Antibody Fv design against a Pseudomonadota DUF952 protein

The binder covered a surface of the Pseudomonadota DUF952 domain-containing protein made up of a short helix and a neighbouring pair of strands joined by an arginine-bearing loop. All structures and binding effects described here were computed, and none was measured.

Target sequence: MTDETAYKILTAPQFAALQAGRFEGAPVDVADGYIHLSTAAQLDETLAKHFAGQDGLVIAAVPLAPLGEALRWEVSRGGALFPHFYGRLEMRHVSASTALSRDAQGRALLP

Starting Fv: VH: QVQLVQSGAEVKKPGSSVKVSCKASGGTSILRYIHWVRQAPGQGLEWMGEIDAFDGDTDYNQRFKGRVTITADESTSTAYMELSSLRSEDTAVYYCARPEPGVPSGSLAIWGQGTLVTVSS VL: DIVMTQTPLSLSVTPGQPASISCRSSQSFPEELSSKLLHWYLQKPGQSPQLLIYEASNRFSGVPDRFSGSGSGTDFTLKISRVEAEDVGVYYCMQFYGYTVTFGQGTKLEIK

In silico complex, binder last:
Amino acid sequence: MTDETAYKILTAPQFAALQAGRFEGAPVDVADGYIHLSTAAQLDETLAKHFAGQDGLVIAAVPLAPLGEALRWEVSRGGALFPHFYGRLEMRHVSASTALSRDAQGRALLP
Amino acid sequence: QVQLVQSGAEVKKPGSSVKVSCKASGGTSILRYIHWVRQAPGQGLEWMGEIDAFDGDTDYNQRFKGRVTITADESTSTAYMELSSLRSEDTAVYYCARPEPGVPSGSLAIWGQGTLVTVSS
Amino acid sequence: DIVMTQTPLSLSVTPGQPASISCRSSQSFPEELSSKLLHWYLQKPGQSPQLLIYEASNRFSGVPDRFSGSGSGTDFTLKISRVEAEDVGVYYCMQFYGYTVTFGQGTKLEIK
Repeated sequence: MTDETAYKILTAPQFAALQAGRFEGAPVDVADGYIHLSTAAQLDETLAKHFAGQDGLVIAAVPLAPLGEALRWEVSRGGALFPHFYGRLEMRHVSASTALSRDAQGRALLP
Repeated sequence: QVQLVQSGAEVKKPGSSVKVSCKASGGTSILRYIHWVRQAPGQGLEWMGEIDAFDGDTDYNQRFKGRVTITADESTSTAYMELSSLRSEDTAVYYCARPEPGVPSGSLAIWGQGTLVTVSS
Repeated sequence: DIVMTQTPLSLSVTPGQPASISCRSSQSFPEELSSKLLHWYLQKPGQSPQLLIYEASNRFSGVPDRFSGSGSGTDFTLKISRVEAEDVGVYYCMQFYGYTVTFGQGTKLEIK
């Protein structure tokens, strides 16, 4: 029971596809069959582990409550729970978005 | 409809190595997690390790301690398991297995047919 | 090291009767996490293992509704409400945690 918001990390082309209603998922989303999301606490680790050295990223905020039963908290290989969206991500799910930027400590700024 | 098709049975001598292949077919998805599980005659299932074929990241059962190497070739949708320094107790059926898209990745829904490896003098 | 202990190791059941198989993990986790780590497989004679139940209680596609799973923490149960001849084989529980997969020893189910 939370008003929690999770985040989708998108390349600029992926975000453009999302805005145009054509986003089918990042390669890992397609391979796994659901949309990978990160909590605020998970975001910097996800960026460092899977997006190192990539520029032009967009962070999209996705409130979790509206996802209903399509939201599942599922365990990663390392044992942490991650939010997964079993649906098609569309702009109506996105409450805010921003180009990735970082504070003085290198941490991602949330939209 | 992804199917995992493994290479054929092998007969090996102690001290040698074996490399078993596992090819994804029938599907077009990115080759992701591939696990290797073996089963000695009359025994239970023993996990050997896994690879995320997307980035090559591997995790091994420490019981094999450097004898197992798992690799993947995304261009051919094939994963490989190599077991070195073979002993008679390595005689087993070797399976590859993976999650099904749309099911949690911690479960193994798709299994290869198995590859019998016999280690004898 | 996590150990997954199954009981019984062997089970002989009259067709149409229920069967119950227990799986106990040597490591405890919070209830919500523990159920997400536990999966059940059936290996029919001469076949590869097949997924039956994922995350303790979810039937995989095509699995008959006479199969059910439950449990949390360290104790999990697979039940078959009415055993049929096609249910013969070895049942395994499995846990995937901390980049490590562990199988139980297996429970052989036979028809008497």

Numbering is sequential along each chain and follows no antibody scheme. Binder residues are marked heavy or light, and all others belong to the target. At the start, heavy Ile30, Arg32, Phe54 and Gly102 met the helix from Pro27 to Asp32. Acidic CDR-H2 residues, heavy Tyr33 and CDR-L3 surrounded Arg77, while CDR-L1 lay against Val75 and Leu81. Each mutant was built on and compared with the best design so far, called the working design.

Heavy I30F and G102P with light Y99H were predicted to be very harmful to binding. Heavy Ile30 had rested on Ala31, while heavy Gly102 and light Tyr99 had made backbone hydrogen bonds to Asp32 and Arg77, respectively. The mutant could not be placed reliably, so its contacts were unknown. Proline, which is rigid and lacks an amide hydrogen, may have disturbed the pairing with Asp32.

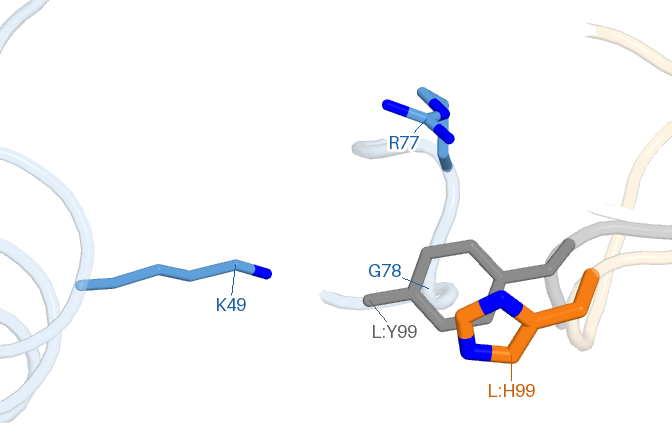
Light Y99H laid onto the earlier design's pose near target Lys49, Arg77 and Gly78, with the old side chain gray, the new one orange and target residues blue. Here and below, any dashes link polar atoms that lie close in one sampled model; the text goes by what most predictions agree on, which may be fewer bonds.

Heavy D57R with light G98L and Y99I likely made the Fv a much looser binder than the working design. All three original residues had engaged Arg77, heavy Asp57 through a salt bridge and the light pair through their backbones. No dependable binding geometry emerged, though a new positive charge beside Arg77 was a plausible liability.

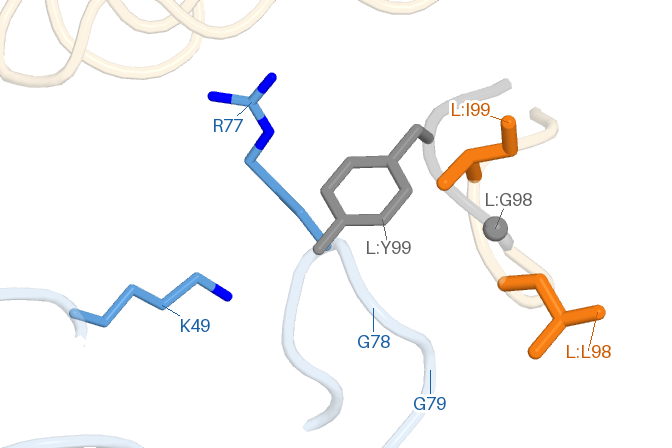
Light G98L and Y99I with target Lys49, Arg77, Gly78 and Gly79.

The bottom line on heavy Y33D and P101Y with light Y97A was poorer predicted binding. Heavy Tyr101 gained packing along Ala31 to Gly33, but heavy Asp33 scarcely reached Arg77, light Ala97 only grazed Gly79, and heavy Asp52 lost its salt bridge to Arg77. These losses may have outweighed both the added packing and new hydrogen bonds elsewhere.

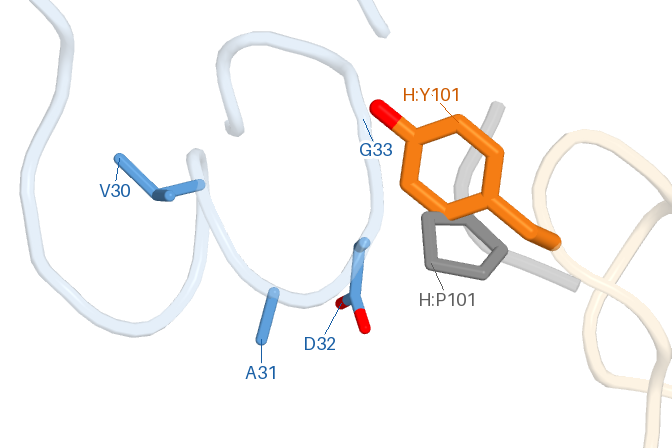
Heavy P101Y beside target Val30 to Gly33.

Heavy G106T with light L33I and G98D was evaluated for binding, and the computed call was favorable. Heavy Thr106 packed against Arg77, where glycine had made no lasting contact. Light Ile33 kept Leu81 and added Val75, and light Asp98 preserved the backbone bond to Arg77. Fuller packing could explain the gain, though no replacement was tested alone. This mutant became the working design.

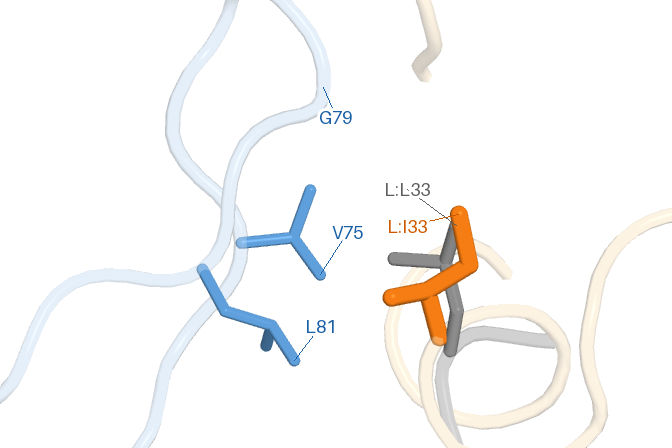
Light L33I with target Val75, Gly79 and Leu81.

With heavy R32K, D52S and G102S in place, the binder was predicted to fall far short of the working design. Heavy Lys32 kept the salt bridge to Asp32, heavy Ser102 kept the backbone bond, and heavy position 52 remained marginal to Arg77. Heavy Phe54 slipped off Pro27, but the contacts did not account for so large a drop.

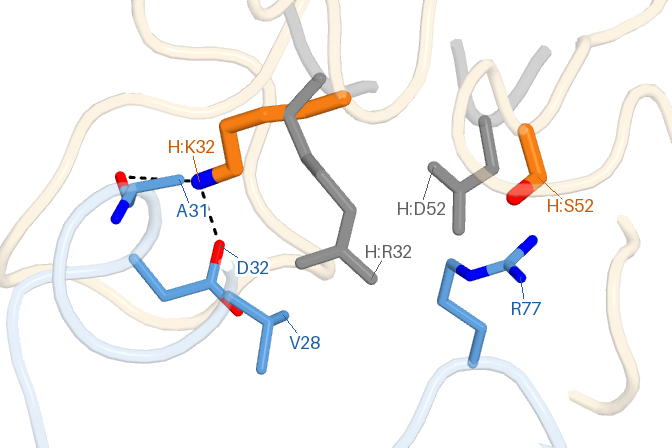
Heavy R32K and D52S with target Val28, Ala31, Asp32 and Arg77.

For modelled binding, heavy V103I with light E32I and F96D was harmful. The first two replacements left their contacts much as before. Light Asp96 exchanged aromatic packing on Arg77 for a salt bridge, while heavy Asp59 lost its own bridge and heavy Pro104 left Glu74. Another acid near Arg77 may simply have competed with those already there.

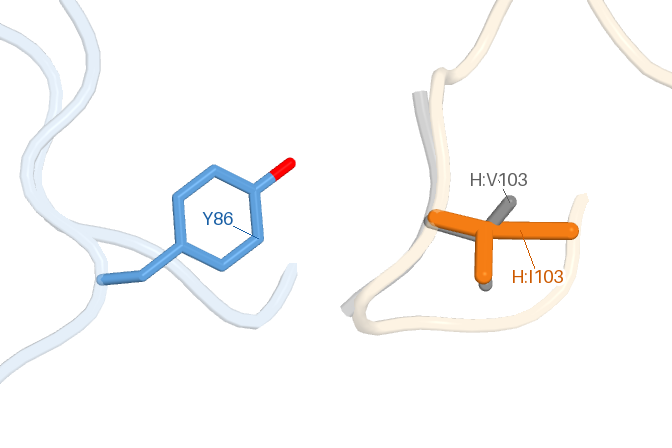
Heavy V103I beside target Tyr86.

Heavy P101Q with light L38F and Y99N was expected to make the Fv a looser binder. Heavy Gln101 gained a hydrogen bond to the Val30 backbone, and light position 38 stayed out of steady contact. Light Asn99 retained the backbone bond but lost tyrosine's packing on Arg77 and Gly78, a possible source of the decline.

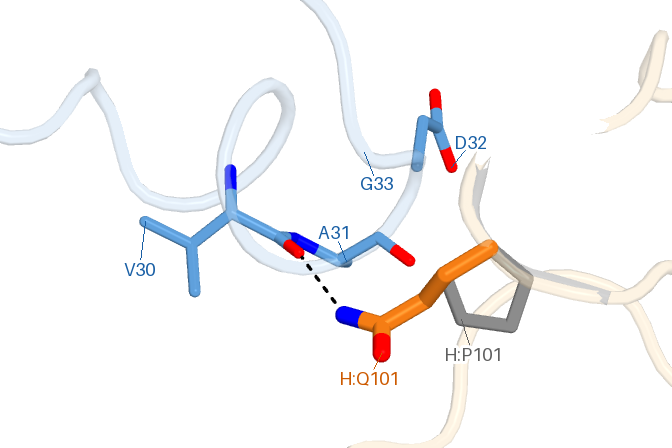
Heavy P101Q beside target Val30 to Gly33.

For heavy Y33F and F54M with light Y99L, the prediction came down to poorer binding. Heavy Phe33 and light Leu99 maintained the earlier contacts around Arg77, whereas heavy Met54 covered Pro27 and Val28 but gave up Ala31. A flat ring may suit this helix face better than a flexible chain, although the two lost tyrosines could also have mattered.

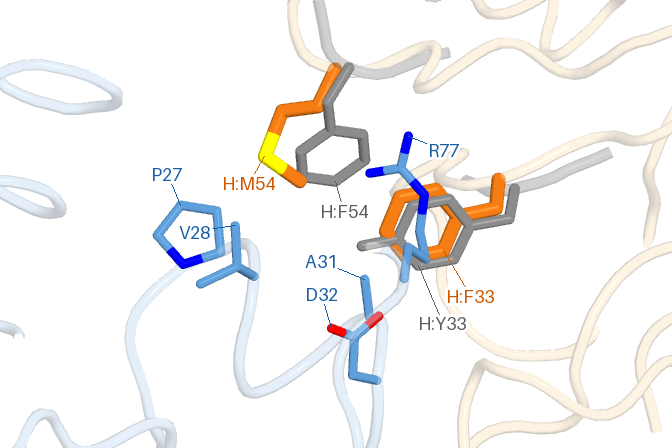
Heavy F54M and Y33F with target Pro27, Val28, Ala31, Asp32 and Arg77.

Heavy V103Y and S105G with light L37V were assessed together, and the predicted effect was favorable. Heavy Tyr103 brushed Asp32 as well as Tyr34 and Tyr86, heavy position 105 still only skimmed Tyr34, and light Val37 stayed on Val75. These nearly unchanged contacts offered no clear explanation. All three replacements were carried forward.

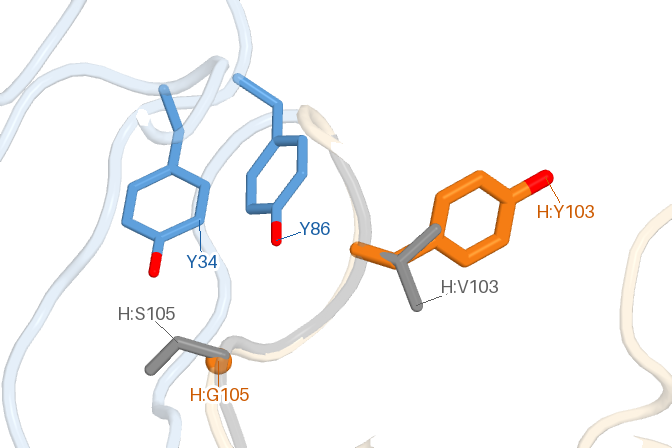
Heavy V103Y and S105G with target Tyr34 and Tyr86.

With heavy P101K, S107I and L108I in place, the modelled Fv appeared to outbind the working design. Where proline had hardly met the target, heavy Lys101 hydrogen-bonded to the Val30 backbone and lay against Gly33. Lysine generally suits the exposed carbonyls at the end of a helix. Neither isoleucine made steady contact, though either might have reshaped the loop. Heavy Ile30 left Ala31, but heavy Thr106 regained packing on Arg77, light Tyr99 bonded to Lys49, and light Glu55 no longer sat near the like charge of Glu74. This mutant became the working design.

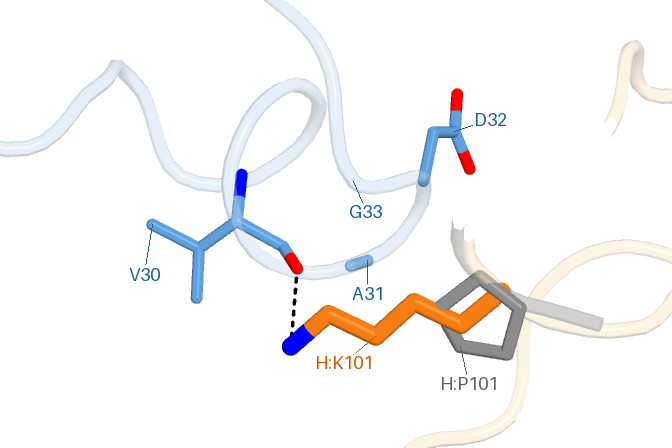
Heavy P101K beside target Val30 to Gly33.

Heavy K101F, Y103A and G105R were computed to harm binding. Heavy Phe101 packed along Ala31 to Gly33 without the Val30 hydrogen bond, and heavy position 103 remained peripheral. Heavy Arg105 pressed against Arg77, which lost its contacts with heavy Tyr33 and Glu50 while gaining a bridge to heavy Asp57. Charge repulsion probably unsettled this pocket.

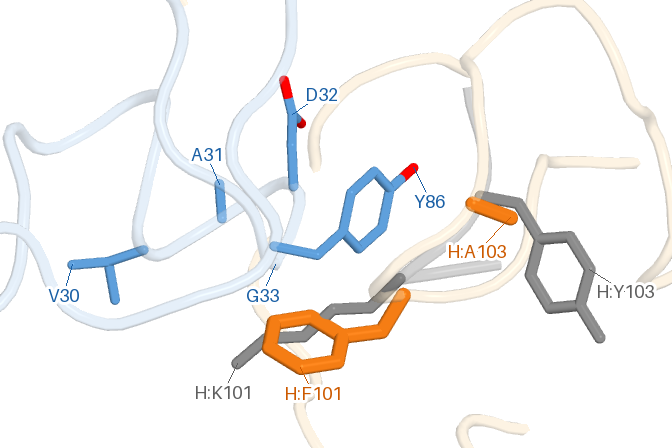
Heavy K101F and Y103A with target Val30 to Gly33 and Tyr86.

Heavy P104L with light E32M and D98S gave what was predicted to be a far looser binder. Heavy Leu104 kept Glu74 and added Tyr34, light Ser98 kept the backbone bond to Arg77, and light Met32 largely withdrew from Leu81. These shifts seemed small for the outcome, so losing proline's rigidity or the negative charge near Arg77 may have contributed.

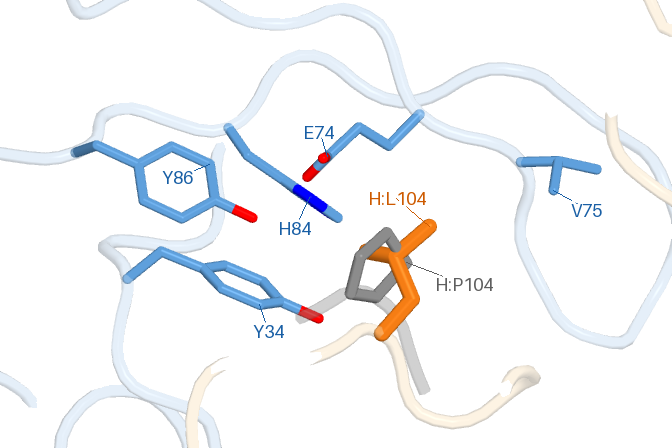
Heavy P104L with target Tyr34, Glu74, Val75, His84 and Tyr86.

The verdict on heavy R32F, Y33W and G102L was much poorer predicted binding. The original residues had supplied the Asp32 salt bridge, packing on Arg77 and the Asp32 backbone bond, respectively. The mutant's position on the target was too uncertain to assign contacts, leaving lost charge and crowding as possible causes.

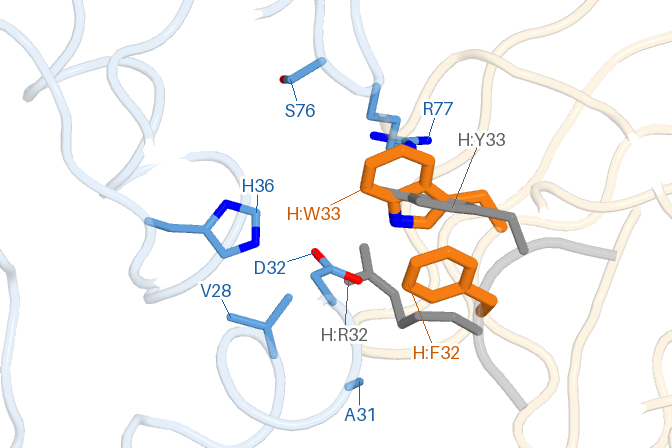
Heavy R32F and Y33W with target Val28, Ala31, Asp32, His36, Ser76 and Arg77.

Heavy R32Y, K101S and G105F were evaluated, and the computed call was strongly unfavorable. Heavy Tyr32 made a hydrogen bond to Asp32 in place of the salt bridge, heavy Ser101 bonded to Ala31 instead of Val30, and heavy Phe54 lost Ala31. Heavy Phe105 packed broadly on His36, Ser76, Arg77 and His84, which apparently did not compensate and may itself have strained the loop.

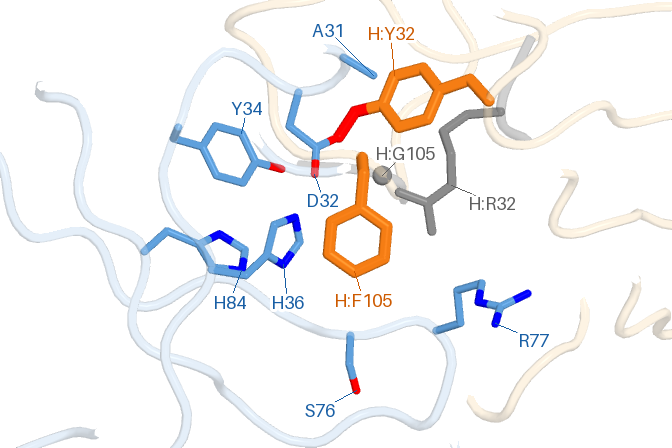
Heavy G105F and R32Y with target Ala31, Asp32, Tyr34, His36, Ser76, Arg77 and His84.

The best design overall carried heavy P101K, V103Y, S105G, G106T, S107I and L108I with light L33I, L37V and G98D. It was predicted to bind far better than the starting Fv, and its interface was modelled with confidence.

Final Fv: VH: QVQLVQSGAEVKKPGSSVKVSCKASGGTSILRYIHWVRQAPGQGLEWMGEIDAFDGDTDYNQRFKGRVTITADESTSTAYMELSSLRSEDTAVYYCARPEKGYPGTIIAIWGQGTLVTVSS VL: DIVMTQTPLSLSVTPGQPASISCRSSQSFPEEISSKVLHWYLQKPGQSPQLLIYEASNRFSGVPDRFSGSGSGTDFTLKISRVEAEDVGVYYCMQFYDYTVTFGQGTKLEIK

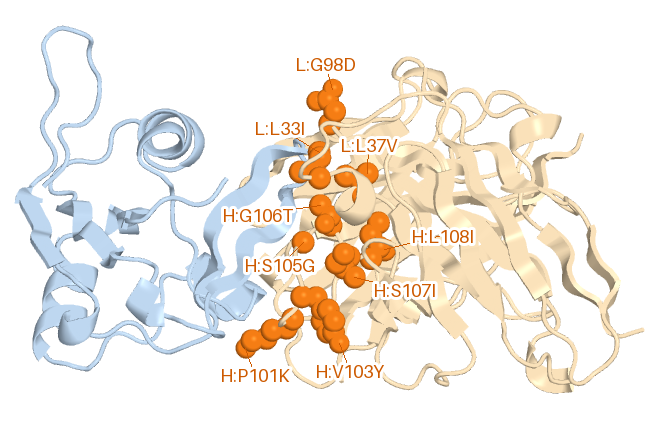
The final complex, with the target pale blue, the binder pale orange and side chains that differ from the start as orange spheres.

The predictions favored enclosing Arg77 with acids at heavy 50 and 59, aromatic rings at heavy 33 and light 96 and 99, threonine at heavy 106, and backbone bonds from light Asp98 and Tyr99. Along the helix, they favored heavy Arg32 and Gly102 at Asp32, heavy Phe54 on the nonpolar face, and heavy Lys101 at the Val30 backbone. The strands were held by heavy Pro104 and light Glu32, Ile33 and Lys36, with light Tyr97 over Gly79.

Because replacements always came in groups, these single-position preferences remained inferences. The changes to avoid, as predicted, were adding positive charge near Arg77, removing the rings around it, enlarging heavy Gly102 or Gly105, and replacing heavy Arg32 or Pro104.